Biochemist: The target is the bacterial endoribonuclease YbeY: MNIVLDINKKSYCRVSKEFLKRIISKTIKLSSCDFQGLKTANVSIALVSENESRKINKKCRQISKSTDILSFSNYKNTKTIKGDSNKNIFLGELIICCEYIKKSVKINRNSFKKEMTYAVSHGTLHLLGFHHGEGMFNIQDKVTNSLT

The starting design is a 65-residue minibinder: MQQVLGASVKKKDGKWYLIVRVRFASGIEEDMEFELPVSSEEEARKVAESVLRDPSYFFSQYGHA

Predicted structure:
Amino acid sequence: MNIVLDINKKSYCRVSKEFLKRIISKTIKLSSCDFQGLKTANVSIALVSENESRKINKKCRQISKSTDILSFSNYKNTKTIKGDSNKNIFLGELIICCEYIKKSVKINRNSFKKEMTYAVSHGTLHLLGFHHGEGMFNIQDKVTNSLT
Amino acid sequence: MQQVLGASVKKKDGKWYLIVRVRFASGIEEDMEFELPVSSEEEARKVAESVLRDPSYFFSQYGHA
Repeated sequence: MNIVLDINKKSYCRVSKEFLKRIISKTIKLSSCDFQGLKTANVSIALVSENESRKINKKCRQISKSTDILSFSNYKNTKTIKGDSNKNIFLGELIICCEYIKKSVKINRNSFKKEMTYAVSHGTLHLLGFHHGEGMFNIQDKVTNSLT
Repeated sequence: MQQVLGASVKKKDGKWYLIVRVRFASGIEEDMEFELPVSSEEEARKVAESVLRDPSYFFSQYGHA
């Protein structure tokens, strides 16, 4: 299955499309979801400022704070994805705030690459319908350790 | 994909107030707040129906962080 990204840069962010694809692909693979019938999954990525992140988070979740990533899935969960008869699907949108991720670099004492990987794998699992919990966080850790 | 230029009416106290509008796929967005039909059931139904035509839009509702 191929991951196709559409990236819209509303704010500066130093991350390659290739690296984002690698994170998303690895996350889907390690999620153990079997999507054998799918040829492509499209993911839209918006790179936004902290102000935009905060506004979106307020409008959608009533939290007046920026965050590293927001996920808006086109599917309720993996079951719904598997039920789609199309071989080419739109999985959803990831809204990424690189300024927030840069702050996490200092707080967590990790590289930017590692923080970006952790955030994007987290958002990808939400696109698949995962909820917070040890299973989800373990996948994020495996993806992050594999790619950084 | 997804978009729906939601349209929505709102009123306040008596209140209705559904607004969705979201448009992503990087066309950026607006959001939705709450919904509620409408005044006359009719017009309400029309608006609500156009929004509900694909529930997966409310779907993945809210956004996850």

How does it sit?

Structural biologist: All structures and outcomes here are computational predictions, not experimental measurements. The binder's F24 lies against the target's F72, E93 and I95, and the following loop residues, A25 and S26, make backbone hydrogen bonds to target E93. Binder M1 and Q2 touch target F90, while I28, D31 and S60 meet target K10, K59 and S73, respectively. At the binder's tail, H64 pairs backbones with target S71, and A65 makes backbone hydrogen bonds to target H122, H126 and H132.

Biochemist: Taking that as the parent sequence, with all substitutions in the binder, would S26→A bind better or worse?

Structural biologist: Far worse, by prediction. The loop serine rests against target N8 and bonds to E93 through its backbone, but the mutant has no reliable placement. Alanine keeps that backbone, so the missing hydroxyl may matter.

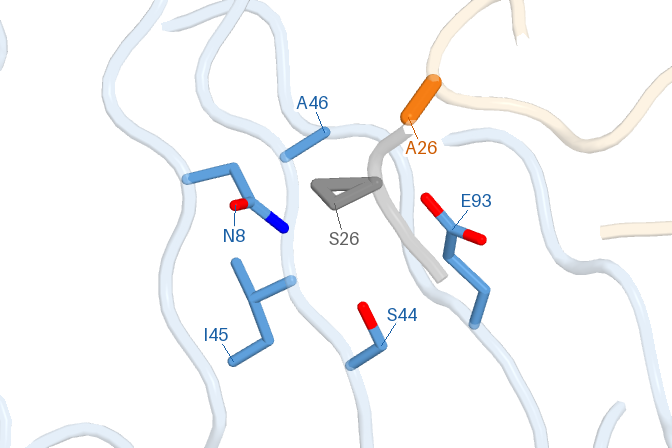
S26→A near target N8, S44 and E93, with the old side chain gray, the new one orange and target residues blue. Here and below, any dashes link polar atoms that lie close in one sampled model; some don't hold up in repeat predictions, and the text doesn't count them.

Biochemist: What does E30→G do to complex formation?

Structural biologist: It is predicted to be disfavoured. E30, in the third strand, only grazes target K55 and K59, yet the mutant's position becomes uncertain. Glycine's flexibility may loosen the strand.

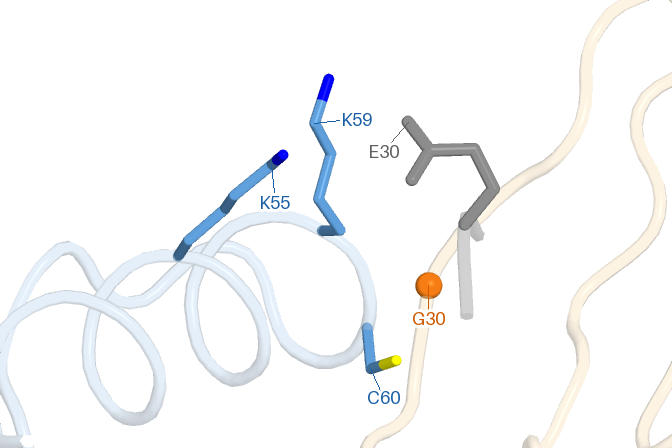
E30→G laid onto the parent's pose, near target K55, K59 and C60.

Biochemist: Does S26→N bind more tightly than the parent?

Structural biologist: No, predicted binding is much weaker, with no dependable arrangement to replace serine's contacts with target N8 and E93. Asparagine is polar too, so serine's particular size and geometry probably count.

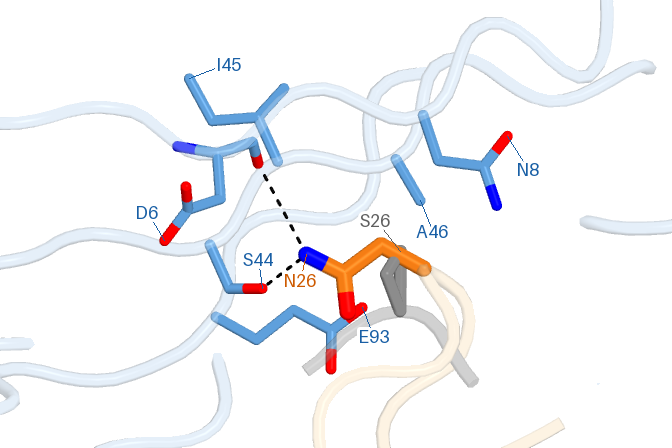
S26→N beside target N8, S44 and E93.

Biochemist: Would ordering Q2→L give me a better binder?

Structural biologist: No, an equivalent one is expected. Glutamine near the N-terminus touches target F90, whereas leucine meets F72 and makes a backbone hydrogen bond to K59. The binder moves, its F24 trading target F72 and I95 for F90, and the gains and losses apparently cancel.

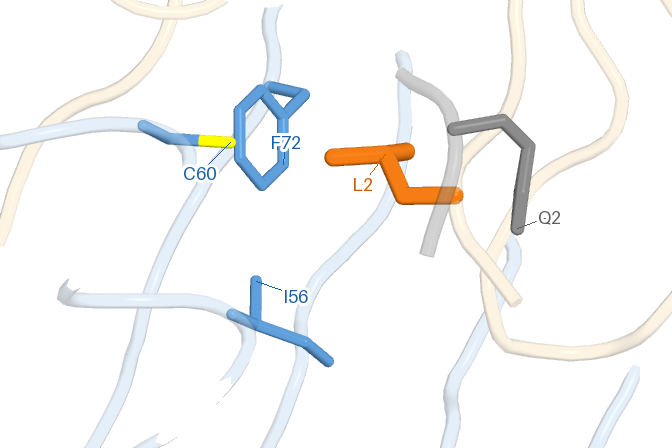
Q2→L near target I56, C60 and F72, with the old binder laid onto the new pose.

Biochemist: Does Q3→E show enhanced affinity?

Structural biologist: No, computed affinity is diminished, and the mutant has no well-defined docking. Q3, in the first strand, has no lasting contact with the target, so the contacts don't explain this.

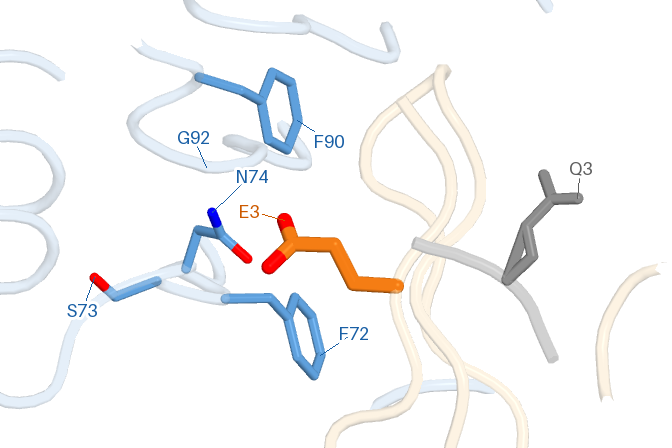
Q3→E laid onto the parent's pose, near target F72, N74 and F90.

Biochemist: Would F24→M bind better or worse?

Structural biologist: Neither; it is predicted to be about the same. The second-strand phenylalanine lies against target F72, E93 and I95, while methionine meets S44, F90 and E93 as the binder resettles. A flexible hydrophobic side chain seems an adequate stand-in for the ring.

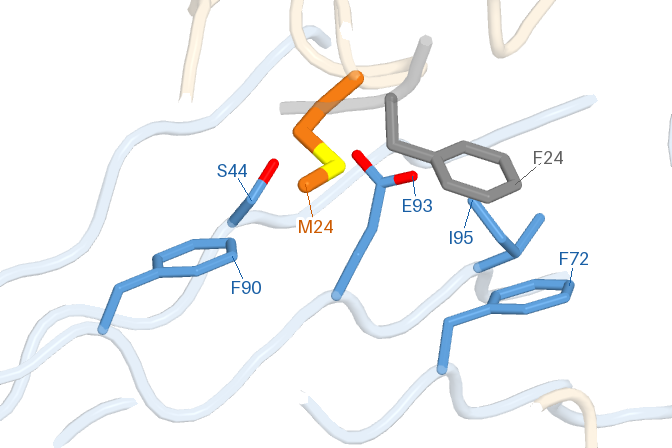
F24→M among target S44, F72, F90, E93 and I95.

Biochemist: What is the outlook for the complex with Q2→R and S26→L together?

Structural biologist: Its formation is predicted to be strongly disfavoured. The parent's Q2 touches target F90 and its S26 meets N8 and E93, but the mutant cannot be placed with confidence. Losing the serine could suffice, although arginine's share is unknown.

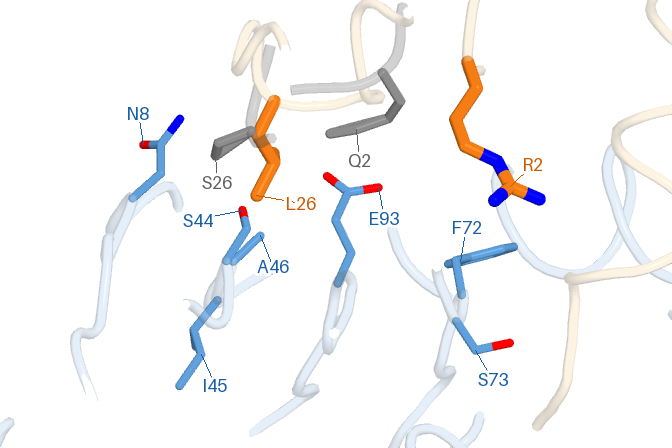
S26→L and Q2→R, with target N8, S44, F72 and E93.

Biochemist: Is binding tighter with A25→K?

Structural biologist: No, it is modelled as weaker. This loop alanine bonds to target E93 through its backbone, and the lysine mutant finds no convincing position. A long, charged side chain may be awkward here, even with a glutamate nearby.

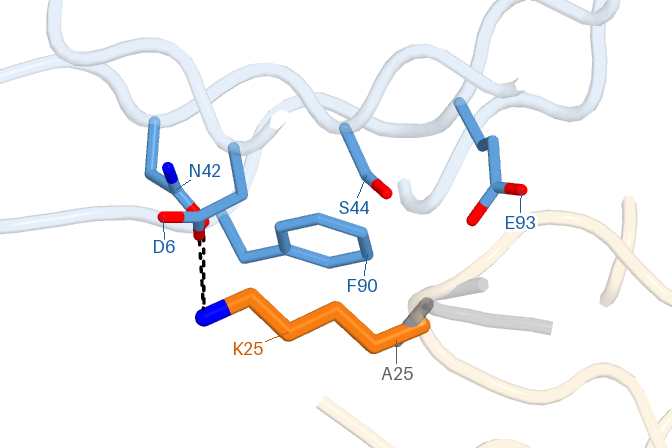
A25→K near target D6, S44, F90 and E93.

Biochemist: Would I get a better binder by ordering E29→R?

Structural biologist: No, a worse one, by prediction. E29, in the third strand, makes no persistent target contact, yet reversing its charge leaves the docking unresolved. The contacts offer no reason.

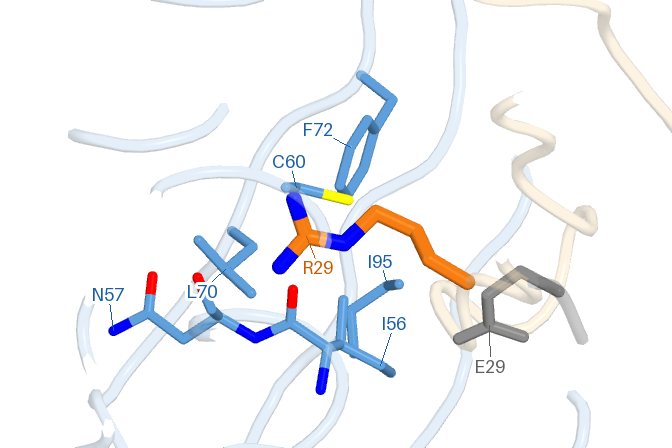
E29→R laid onto the parent's pose, near target I56, C60 and F72.

Biochemist: Do I28→D and S60→N together enhance affinity?

Structural biologist: No, predicted affinity is greatly diminished. I28, in the third strand, leans on target K10, and S60, in the second helix, on S73; the mutant has no trustworthy placement. Replacing a strand-favouring hydrophobic residue with aspartate could be costly, but neither substitution is assessed alone.

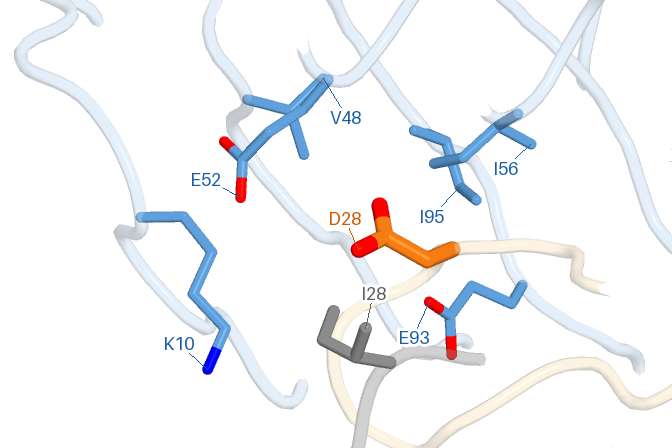
I28→D laid onto the parent's pose, near target K10, E52 and I95.

Biochemist: Is S56→D better or worse than the parent?

Structural biologist: Neither; predicted binding is about the same. The serine, in the second helix, just brushes target N74, while aspartate meets the oppositely charged K59. The binder repositions, its Q2 bonding to target E93 and its F24 leaving F72 and I95 for F90, with no evident net benefit.

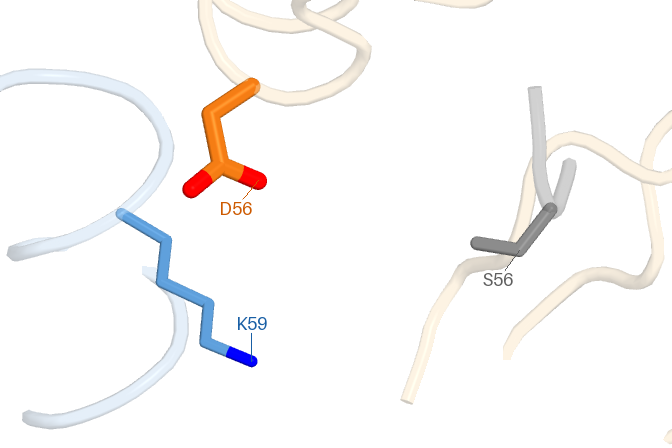
S56→D beside target K59, with the old binder laid onto the new pose.

Biochemist: How do S26→H and E29→V together affect complex formation?

Structural biologist: It is predicted to be heavily disfavoured, with no credible binding arrangement. In the parent, E29 has no steady partner, whereas S26 meets target N8 and E93. The result fits a need for serine, though valine may contribute.

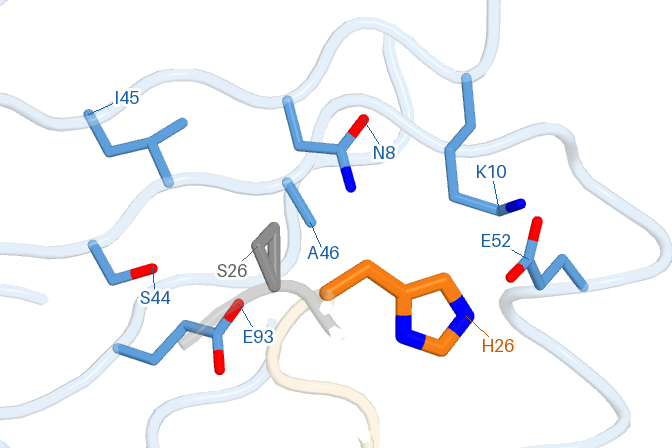
S26→H near target N8, K10, S44 and E93.

Biochemist: Does A25→L bind more tightly?

Structural biologist: Yes, it is predicted to, and it becomes the parent sequence. Leucine keeps alanine's backbone hydrogen bond to target E93, adds one to N8, and nestles against A46, E93 and I95. The binder also moves: its M1 reaches target I56, Q2 bonds to E93, and F24 exchanges F72 and I95 for F90. Those same changes accompany S56→D without benefit, so the gain probably comes from leucine covering a hydrophobic patch that would suit lysine poorly.

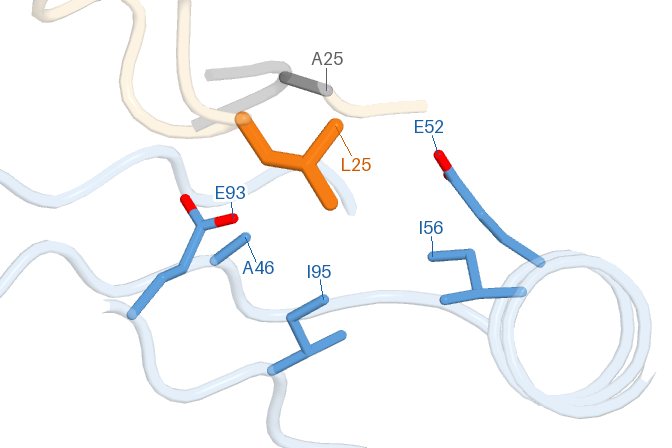
A25→L near target A46, E93 and I95, with the old binder laid onto the new pose.

Biochemist: Would ordering L25→F with A65→V improve on this parent?

Structural biologist: No, a worse binder is expected. Phenylalanine retains leucine's contacts and adds target I56. The terminal valine keeps alanine's histidine bonds and its contact with target R61, adding T67 and L70. However, binder H64 loses a backbone hydrogen bond to target S71. Extra bulk at either site may strain the fit.

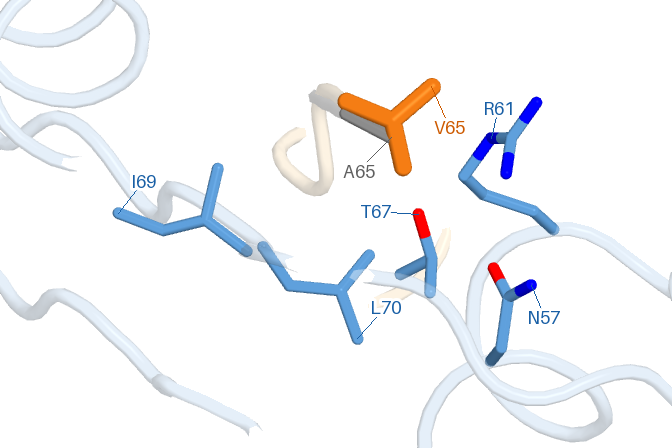
A65→V near target R61, T67 and L70.

Biochemist: Is affinity enhanced by L25→D with I28→T?

Structural biologist: No, computed affinity falls sharply, and the docking becomes uncertain. In this parent, L25 covers target A46 and I95, and I28 lies against D6, S44 and F90. Both replacements are more polar, and aspartate may also repel target E93, but their effects cannot be separated.

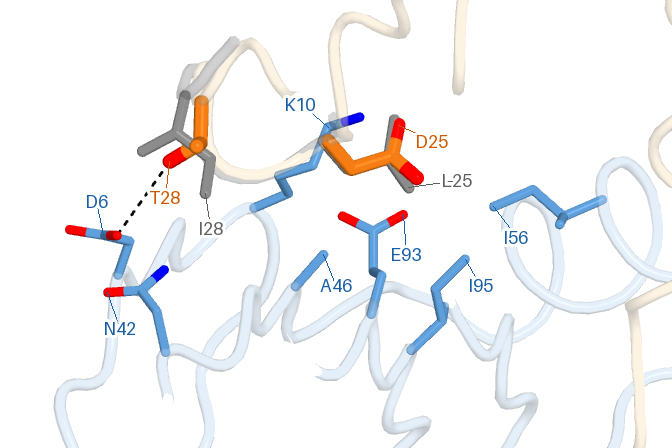
L25→D and I28→T, with target D6, A46, E93 and I95.

Biochemist: Would F24→H with A65→E bind better or worse?

Structural biologist: Far worse, according to the prediction, with no settled position. The parent's F24 rests on target F90 and E93, and its A65 sits by R61 while bonding to the histidines. A more polar ring could weaken the first site, or a larger, charged residue could disturb the second.

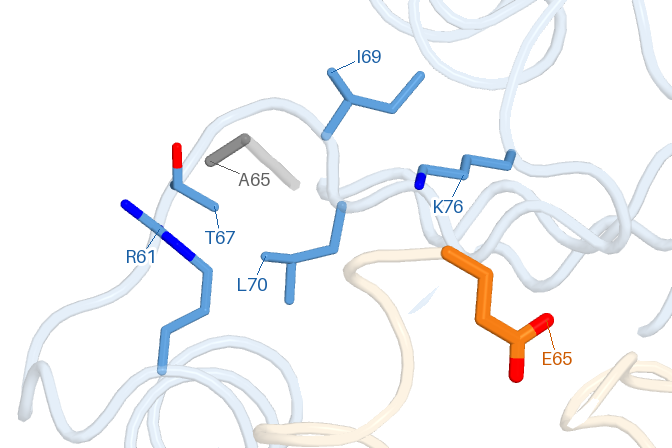
A65→E laid onto the parent's pose, near target R61, T67 and L70.

Biochemist: What happens to complex formation with Y62→S and G63→A?

Structural biologist: It is predicted to be strongly favoured, and both substitutions join L25 in the parent sequence. At the end of the second helix, serine preserves tyrosine's backbone pairing with target S73. Next door, glycine only skims target R61, S71 and F72, whereas alanine sits against R61 and F72. Its methyl may fill a gap and stiffen the tail, and shedding the tyrosine ring may help too; the credit belongs to the pair.

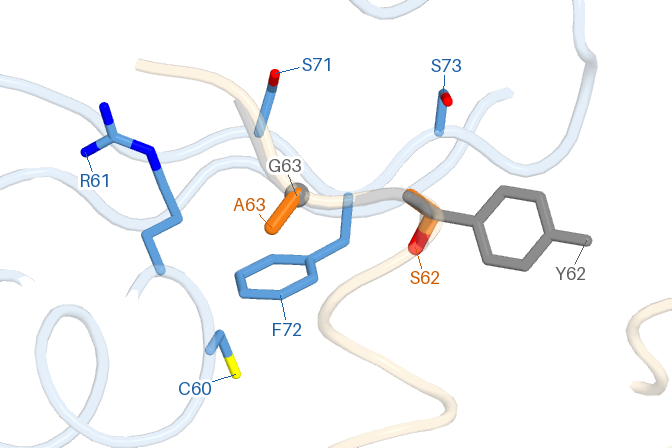
G63→A and Y62→S beside target R61, S71, F72 and S73.

Biochemist: Does E30→V bind more tightly than that parent?

Structural biologist: Yes, predicted binding is tighter, so it is carried forward. Both glutamate and valine touch target F90 here, but valine plausibly suits the aromatic ring better and, unlike glycine, favours a strand. Binder M1 gains contact with target K59 and S62 with S73, while A65 loses R61.

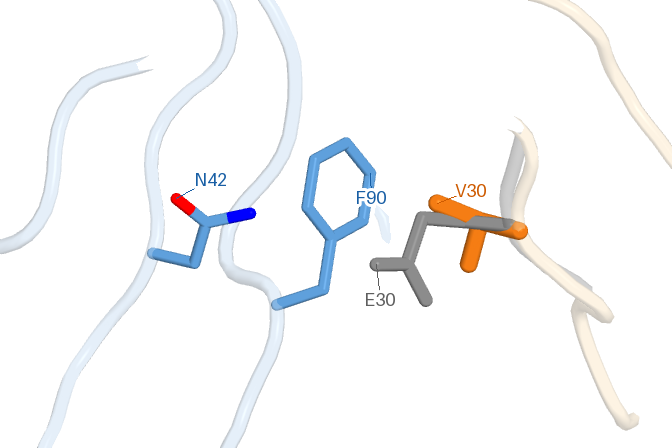
E30→V near target N42 and F90.

Biochemist: Which design is best overall?

Structural biologist: The one carrying A25→L, E30→V, Y62→S and G63→A, which has a confidently modelled interface and is predicted to bind far better than the start: MQQVLGASVKKKDGKWYLIVRVRFLSGIEVDMEFELPVSSEEEARKVAESVLRDPSYFFSQSAHA

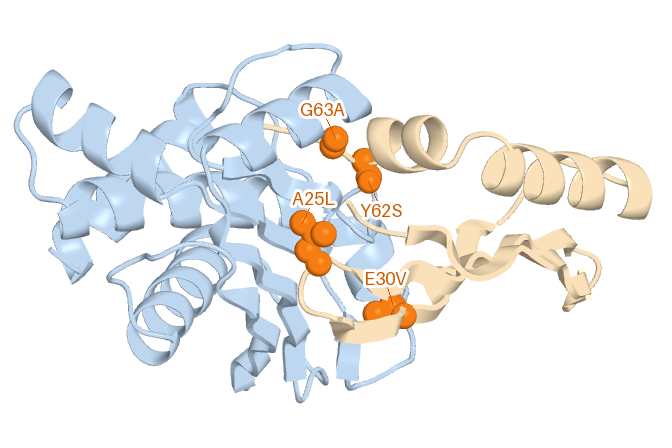
The whole final complex, with the target pale blue, the binder pale orange and side chains that differ from the start as orange spheres.

Biochemist: So what does this target want from a binder?

Structural biologist: The predictions favour hydrophobic side chains against its strands, supported by backbone hydrogen bonds. Binder L25 covers target A46 and I95 while bonding to N8 and E93, and binder F24, I28 and V30 gather around target F90. Methionine also serves at 24 in the starting design. Position 26 favours serine, which in the final model bonds to target S44 and E93; every mutant replacing it fares far worse.

At the tail, the predictions favour small residues. Binder S62 and H64 pair backbones with target S73 and S71, A63 fits against R61 and F72, and A65 reaches H122, H126 and H132.

They argue against lysine at 25, glycine at 30, glutamate at 3 and arginine at 29. On the less certain evidence of paired substitutions, they also discourage polar replacements at 24, 25 and 28, and residues bulkier than leucine at 25 or alanine at 65.